Client: A leucine in the target's site is surrounded by side chains from my small helical binder. The target is a nucleotidyltransferase domain-containing protein from Larkinella.

Target sequence: METYPITADRLGHIPDHIQSLLGTLKARLESWYENRLDRIILYGSYARGDYHEDSDIDLLIILKDRKIAKLKEINALVSLKYDLMIANNILLSIKAITESDYVNKTNAIYYFIKREGIVL

Starting binder: DDEDELEFEVEKFFKYGLKGSNKEAIEILEAIAKKHGKSDEEIAKVIEAFKKSKKARKIVKKKKKKKQ

In silico complex, binder last:
């Protein structure tokens, strides 16, 4: 049984306009990456609930590719998020990682993502 | 690995913004990308993305100041 995205139950602490922004971004990522996209994980202060006015929204996308070129994905993600950041007056920090690397990563940031992250 | 190191070095400029001039930041990004074997075309694209990211950060901060 594959895991399903965790939805509204864990997002209840997040303001409605941020939830709407995340939905729009999810749709864009799904359209751009199509079947390459495994899942999108919200982490950091928005996932924990301790965000403040100046907090970035932190997202990790997991791609099914065996290998990715990080600069290529950084460039694509900037293009996908730019107008959303302006329209919603908030910064988005989006990282891409392969499914294999995500499983194998053990450093501090990935430790917290695995514990606190919310699958969108 | 090499792509993770590249990502770390590049994202430092995207998230935190270097205090120096755009020229200085661009030179550092070029050096980082060349160190990791990236082509001139790839370098140009990341510089464009950096400029766009910095512009967005400035606009967002300006809008928040007006709101206060």
């Amino acid at each position: 049984m594959e895991t399903y995205p965790i939805t509204a139950d864990r997002l209840g602490h997040i303001p409605d306009h941020i939830q709407s922004l995340l939905g729009t971004l999810k749709a864009r990522l799904e359209s751009w990456y199509e079947n390459r996209l495994d899942r999108i994980i919200l982490y950091g202060s928005y996932a924990r609930g301790d965000y403040h006015e100046d907090s970035d929204i932190d997202l990790l996308i997991i791609l099914k590719d065996r290998k990715i070129a990080k600069l290529k994905e950084i460039n694509a993600l900037v293009s996908l998020k730019y107008d959303l950041m302006i329209a919603n007056n908030i910064l988005l920090s989006i990282k891409a990682i392969t499914e294999s690397d995500y499983v194998n990563k053990t450093n501090a940031i990935y430790y917290f993502i695995k514990r606190e992250g919310i699958v969108l | 690995d090499d792509e993770d190191e590249l990502e770390f070095e590049v994202e430092k400029f995207f998230k935190y913004g270097l205090k120096g001039s755009n020229k200085e930041a661009i030179e550092i990004l070029e050096a980082i990308a060349k160190k990791h074997g990236k082509s001139d075309e790839e370098i140009a694209k990341v510089i464009e993305a950096f400029k766009k990211s910095k512009k967005a950060r400035k606009i967002v901060k300006k809008k928040k100041k007006k709101k206060q």

Consultant: That is Leu71, on a target helix running past Asn75 and Val78 to Ile86. The binder's first and third helices supply most of the contacts. Every structure and outcome I describe is computed, not measured. Each variant is compared with the template, the best design so far.

Client: What happens with E3Q and D4S?

Consultant: The variant ranks far lower, with no reliable pose. In the template, Glu3 hydrogen-bonds to the backbone of target Lys70, and Asp4 forms salt bridges with target Lys70 and Lys105. Removing both negative charges beside these lysines may be the cost.

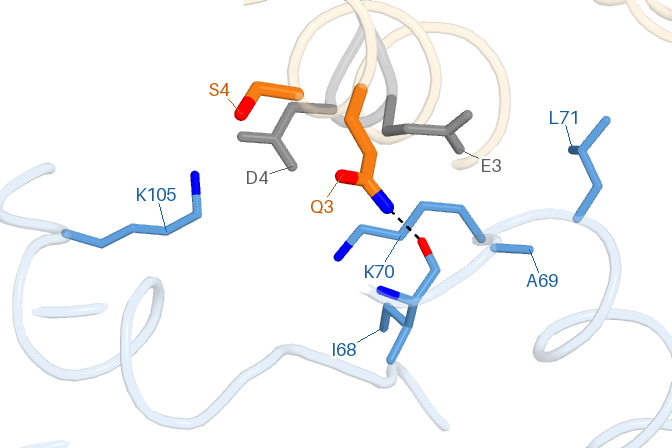
E3Q and D4S near target Lys70 and Lys105, with old side chains gray, new ones orange and target residues blue. Only one of the repeated predictions is pictured each time, with dashes for its possible hydrogen bonds; the discussion ignores those that don't recur across predictions.

Client: And E3D with V46D?

Consultant: Computed binding drops sharply, and the placement becomes uncertain. Aspartate may be too short for Glu3's bond to target Lys70, while Asp46 puts a charge where valine meets target Leu71. Either could be responsible.

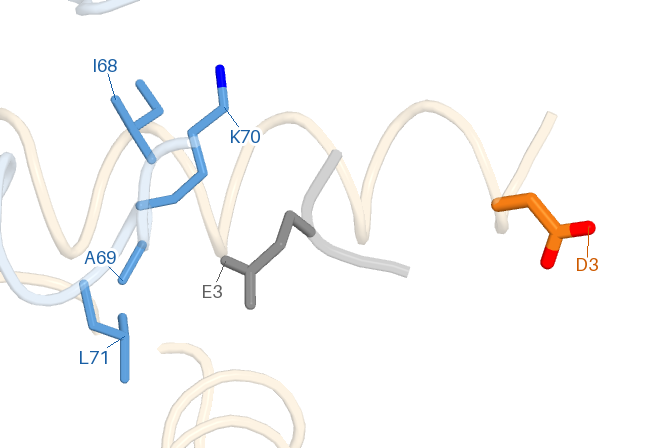
E3D overlaid on the template's pose, near target Lys70 and Leu71.

Client: What about D4V, L6Y, K45Y and V60N?

Consultant: They rank far worse, without a dependable pose. Asp4's salt bridges go, a larger ring replaces Leu6 against target Leu71, and Val60, nestled against target Asn89, Ile90 and Leu91, turns polar. Lys45 only grazes the target to begin with. The effects cannot be separated.

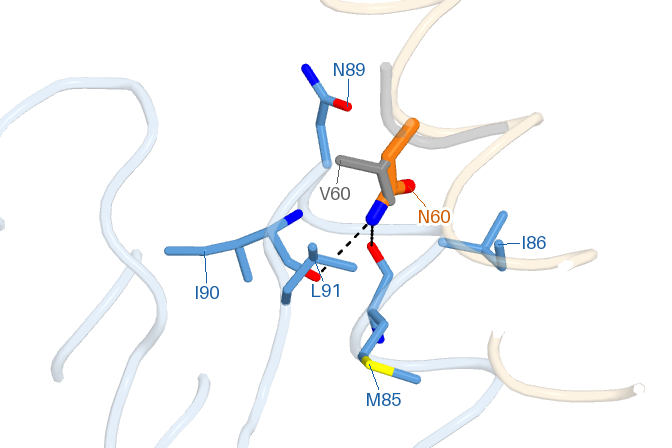
V60N beside target Asn89, Ile90 and Leu91.

Client: What does A49S do alone?

Consultant: It is predicted to strengthen binding and becomes the template. Ala49 rests against target Asn75 and Val78. Serine keeps that fit and adds a hydrogen bond to Asn75, so a small hydroxyl seems well suited to the neighboring amide.

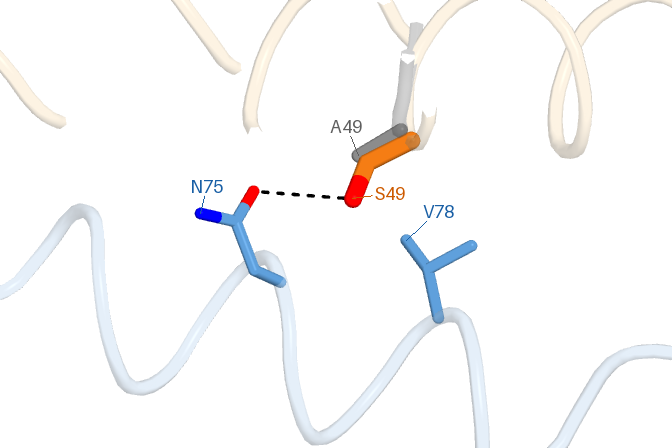
A49S with target Asn75 and Val78.

Client: How do E11N, K45G, K63L and K64Q fare?

Consultant: Far worse in rank, and no pose is trustworthy. The replacements remove Glu11's salt bridge to target Lys95, Lys64's to target Asp54, and Lys63's hydrogen bond to the target Ile86 backbone. Gly45 may also loosen the binder's helix.

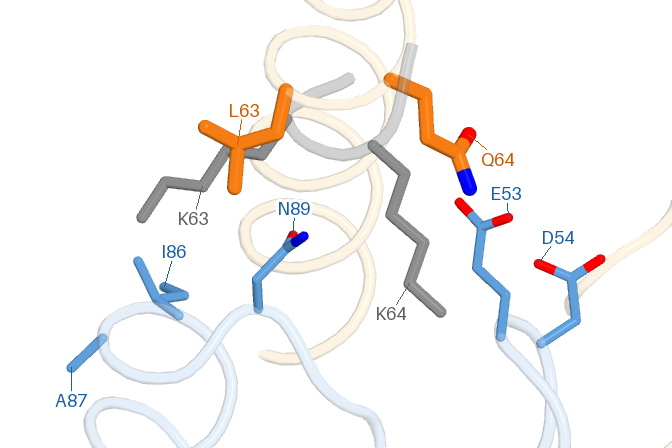
K64Q and K63L overlaid on the template's pose, near target Glu53, Asp54, Ile86 and Asn89.

Client: Suppose we take K45D and S53Y.

Consultant: Predicted affinity increases, and both carry forward. Ser53 hardly reaches target Val78, whereas Tyr53 lies against target Lys81 and Met85, and binder Ala56 gains contact with target Ile86. Position 45 still just brushes target Asn75. The ring's added packing is the likelier cause, though it is not isolated.

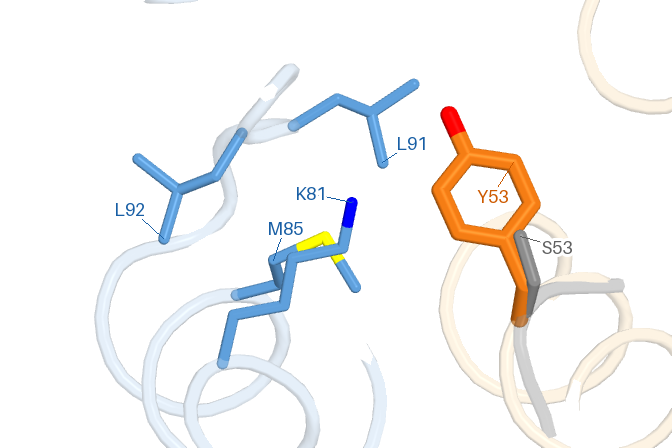
S53Y with target Lys81, Met85, Leu91 and Leu92.

Client: What of F14L, S49M, K52L and K64T?

Consultant: That variant ranks much lower and has no convincing pose. It gives up Ser49's hydrogen bond to target Asn75 and Lys64's salt bridge, and alters Lys52, which leans on target Val78 and Tyr82. Phe14 only skims Val78 in this template. No single culprit emerges.

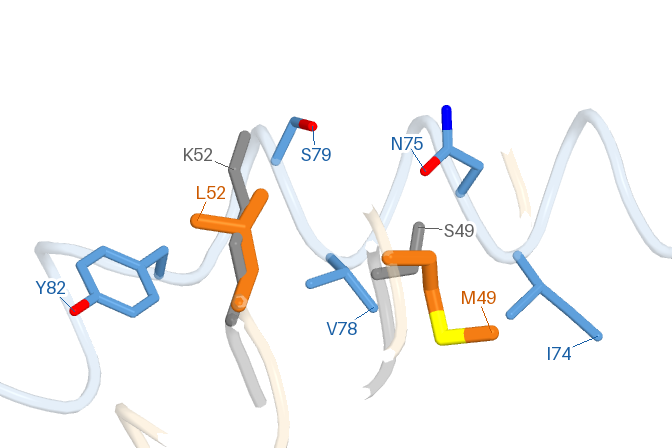
S49M and K52L near target Asn75, Val78 and Tyr82.

Client: And K64L by itself?

Consultant: Computed binding goes down. Lys64 hydrogen-bonds to the target Glu53 backbone, pairs with Asp54 and touches Asn89, while leucine scarcely meets them. Binder Lys63 also loses its hold on target Ile86 and Asn89. New polar contacts from binder Lys52, Tyr53 and Arg57 apparently fail to compensate.

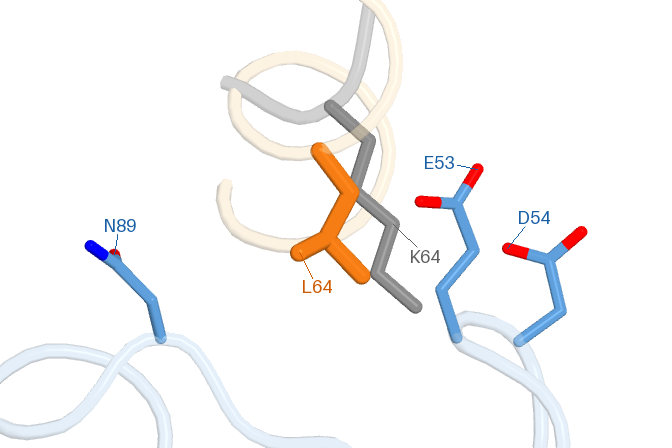
K64L beside target Glu53, Asp54 and Asn89.

Client: What comes of V10Y, E42M, V46T and S49Q?

Consultant: The ranking hardly moves, so the template stays. Tyr10 keeps valine's contacts with target Leu71 and Ile74, and Met42 reaches Leu71 and Lys72. The hydrogen bond to target Asn75 passes from Ser49 to Thr46 and Asp45, while Gln49 bonds to target Ser79. Binder Lys38 leaves Leu71. More contacts bring no net gain here.

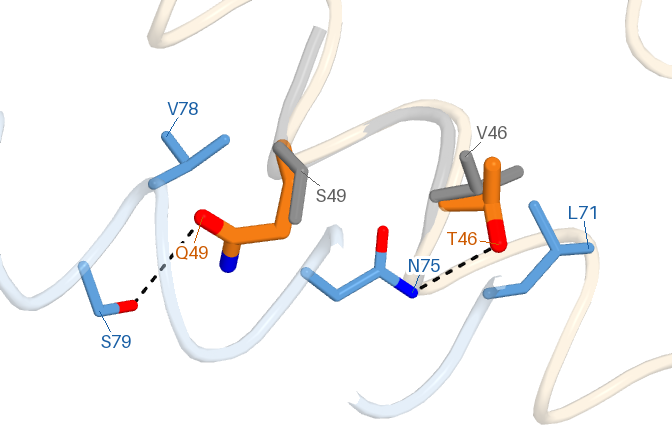
S49Q and V46T with target Leu71, Asn75, Val78 and Ser79.

Client: How about K55R with K63E?

Consultant: Predicted affinity is essentially unchanged, and neither is kept. Position 55 stays at the margin. Glu63 loses lysine's bond to the target Ile86 backbone and most of its contact with Asn89, suggesting that these are dispensable.

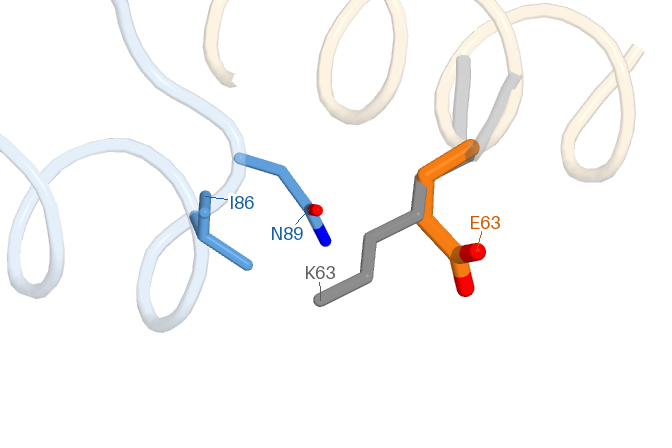
K55R's companion replacement, K63E, near target Ile86 and Asn89.

Client: What do V10T and E42A give?

Consultant: A large fall in computed binding. Thr10 still touches target Leu71 and Ile74, but brings a hydroxyl to that greasy patch. Ala42 loses glutamate's faint contact with Leu71, and binder Lys38 lets go of it too. Poorer nonpolar cover there is a plausible reason.

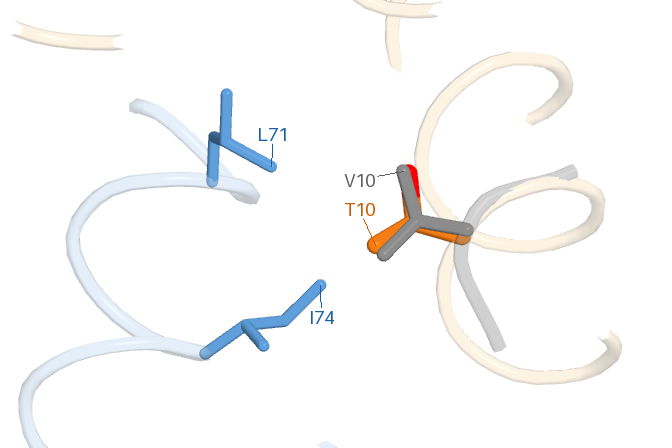
V10T against target Leu71 and Ile74.

Client: And K64V alone?

Consultant: It ranks about level, leaving the template in place. Valine loses the bonds to target Glu53 and Asp54, and Lys63's bond to target Ile86 goes too. Lys64's salt bridge therefore looks optional, and the contacts do not explain why valine fares differently from leucine.

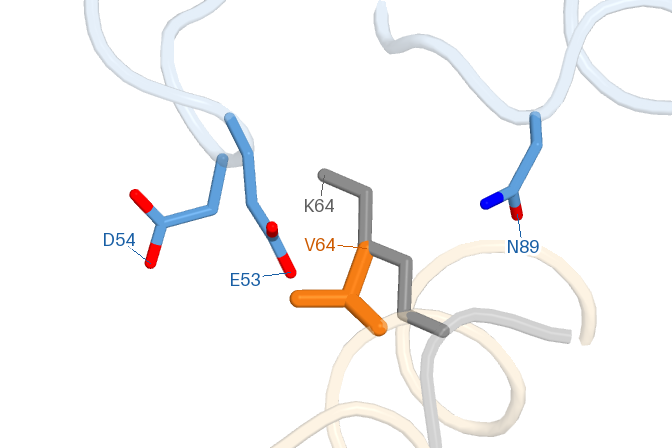
K64V near target Glu53, Asp54 and Asn89.

Client: What about E3G with D4E?

Consultant: The pair is predicted to weaken binding greatly. Glu4 preserves the salt bridge to target Lys105, but Gly3 loses the backbone bond to target Lys70 and makes no lasting contact. That points toward position 3, where glycine may also fray the helix.

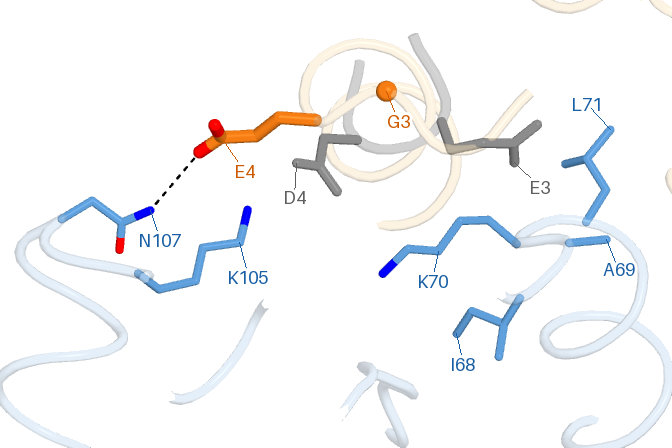
D4E and E3G near target Lys70 and Lys105.

Client: Take E11L, K15R, K62R and K64L together.

Consultant: This variant ranks higher and becomes the template. Leu11 trades a salt bridge to target Lys95 for nonpolar contact with Ile74. Arg15, where lysine had no steady partner, pairs with target Asp56 and Asp58. Arg62 stays off the interface, and Leu64 rests against target Glu53 and Asp54, without lysine's bonds.

Binder Arg57 also pairs with target Asp56, and Tyr53 gains contact with target Val78 and a bond to the Leu92 backbone. Since K64L alone ranks worse, positions 11 and 15 are the likelier contributors.

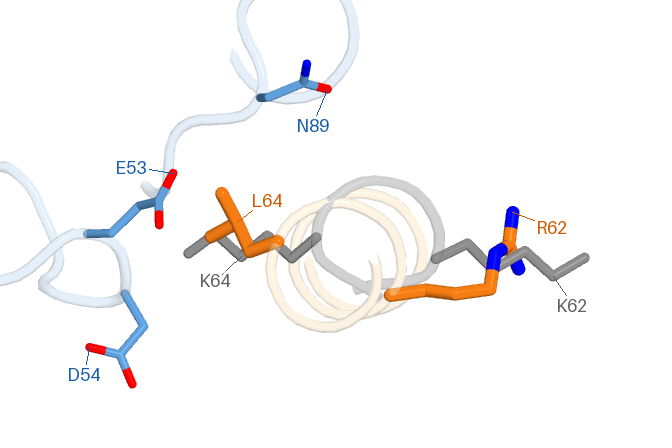
K64L and K62R, shown with target Glu53, Asp54 and Asn89.

Client: What follows from E7A, R15K, A31S and L64K?

Consultant: Predicted affinity decreases. Ala7 loses the salt bridge to target Lys70, and Lys15 holds target Asp56 but not Asp58. Binder Arg57 and Tyr53 lose their recent gains, and Ser31 makes no contact. Lys64 regains its bond to target Glu53, seemingly too little to offset this.

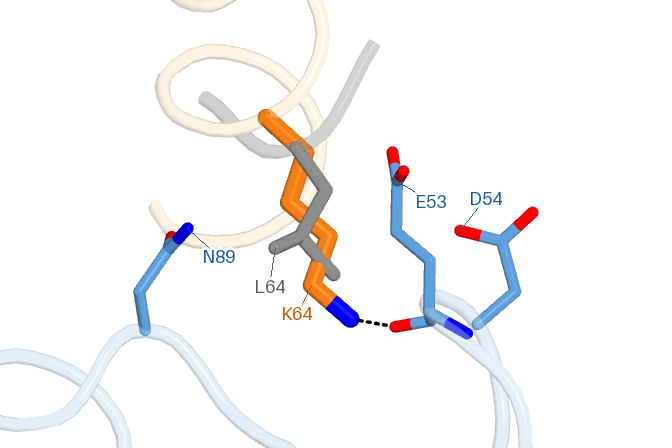
L64K beside target Glu53, Asp54 and Asn89.

Client: And R15K, Y53F, A56K and R57V?

Consultant: They rank far lower, and the pose is unresolved. Phenylalanine lacks the hydroxyl to bond to target Leu92, and both arginines facing target Asp56 are gone. A long lysine also replaces the compact alanine against target Tyr82 and Ile86. Any of these could matter.

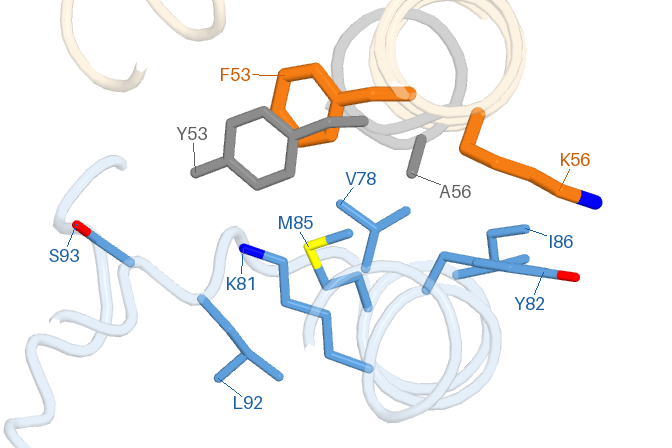
Y53F and A56K near target Tyr82, Met85, Ile86 and Leu92.

Client: What happens with Y16N and K63R?

Consultant: The variant ranks worse. Arg63 adds hydrogen bonds to target Ile86 and Asn89, where lysine merely touches Asn89, and position 16 has no steady contact either way. Binder Tyr53 slips off target Val78, but other contacts form, so the interface offers no clear explanation.

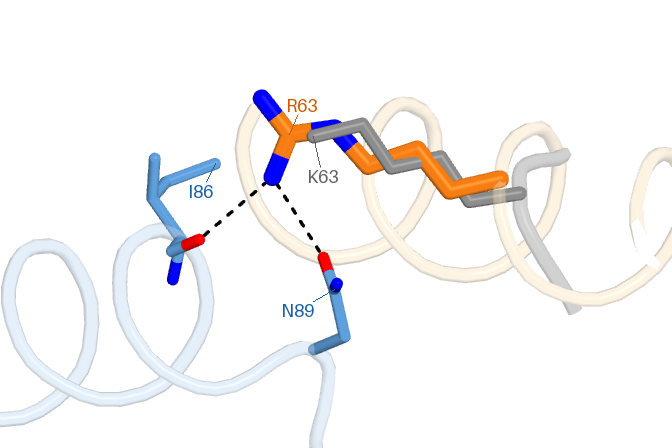
K63R with target Ile86 and Asn89.

Client: How do E3L and V46I compare?

Consultant: Computed binding falls steeply. Leu3 lies against target Lys70 but its side chain cannot hydrogen-bond to the backbone. Ile46 meets target Leu71 more fully than valine does. The lost bond is the stronger suspect, although crowding by isoleucine remains possible.

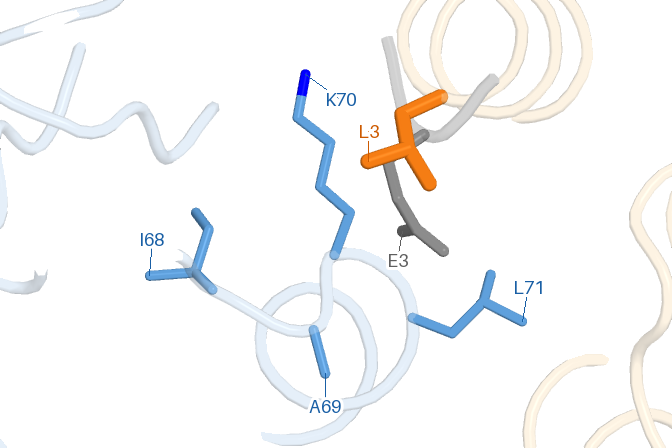
E3L near target Lys70 and Leu71.

Client: What about E7Y, V10Y, Y53Q and V60N?

Consultant: They rank much worse, with no credible placement. Glu7's salt bridge to target Lys70 goes, as do Tyr53's ring and Val60's nonpolar fit against target Met85 and Leu91. Tyr10 is tolerated in an earlier variant, so the others look more suspect.

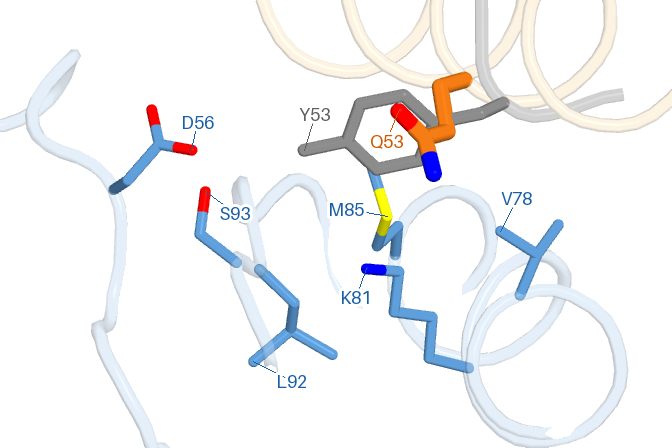
Y53Q overlaid on the template's pose, near target Val78, Lys81, Met85 and Leu92.

Client: Which design comes out best, and what does this target want?

Consultant: The one carrying E11L, K15R, K45D, A49S, S53Y, K62R and K64L. It ranks far above the start, with a confidently predicted interface.

Final binder: DDEDELEFEVLKFFRYGLKGSNKEAIEILEAIAKKHGKSDEEIADVIESFKKYKKARKIVKRKLKKKQ

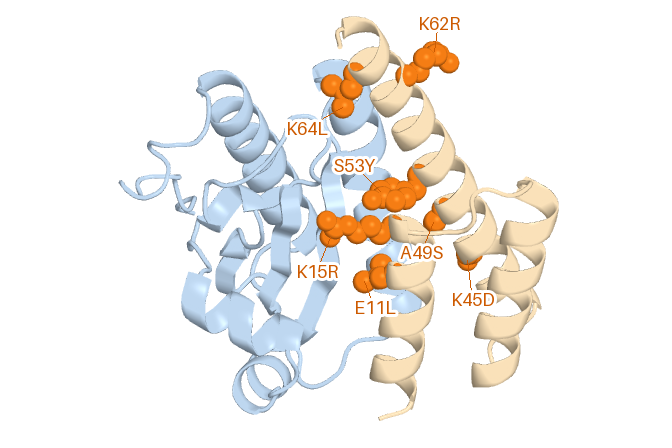
The final complex, with the target pale blue, the binder pale orange and side chains changed from the start as orange spheres.

Consultant: On the binder's first helix, the predictions favor acidic residues at 3, 4 and 7, facing target Lys70 and Lys105. Every variant replacing Glu3 ranks far lower, though each carries another replacement. They also favor nonpolar side chains at 6, 10, 11 and 14 over target Leu71 and Ile74, and arginine at 15 for target Asp56 and Asp58.

On the third helix, they favor serine at 49 for target Asn75, the only gain isolated by a single replacement, and tyrosine at 53 against target Val78, Lys81 and Met85. The best design also keeps a small Ala56, an Arg57 paired with target Asp56, and a nonpolar Val60 against target Leu91. Binder positions 63 and 64 depend more on context.

The predictions argue against removing the first helix's acidic anchors, putting small polar side chains on the nonpolar patches, or assuming that an extra hydrogen bond always helps.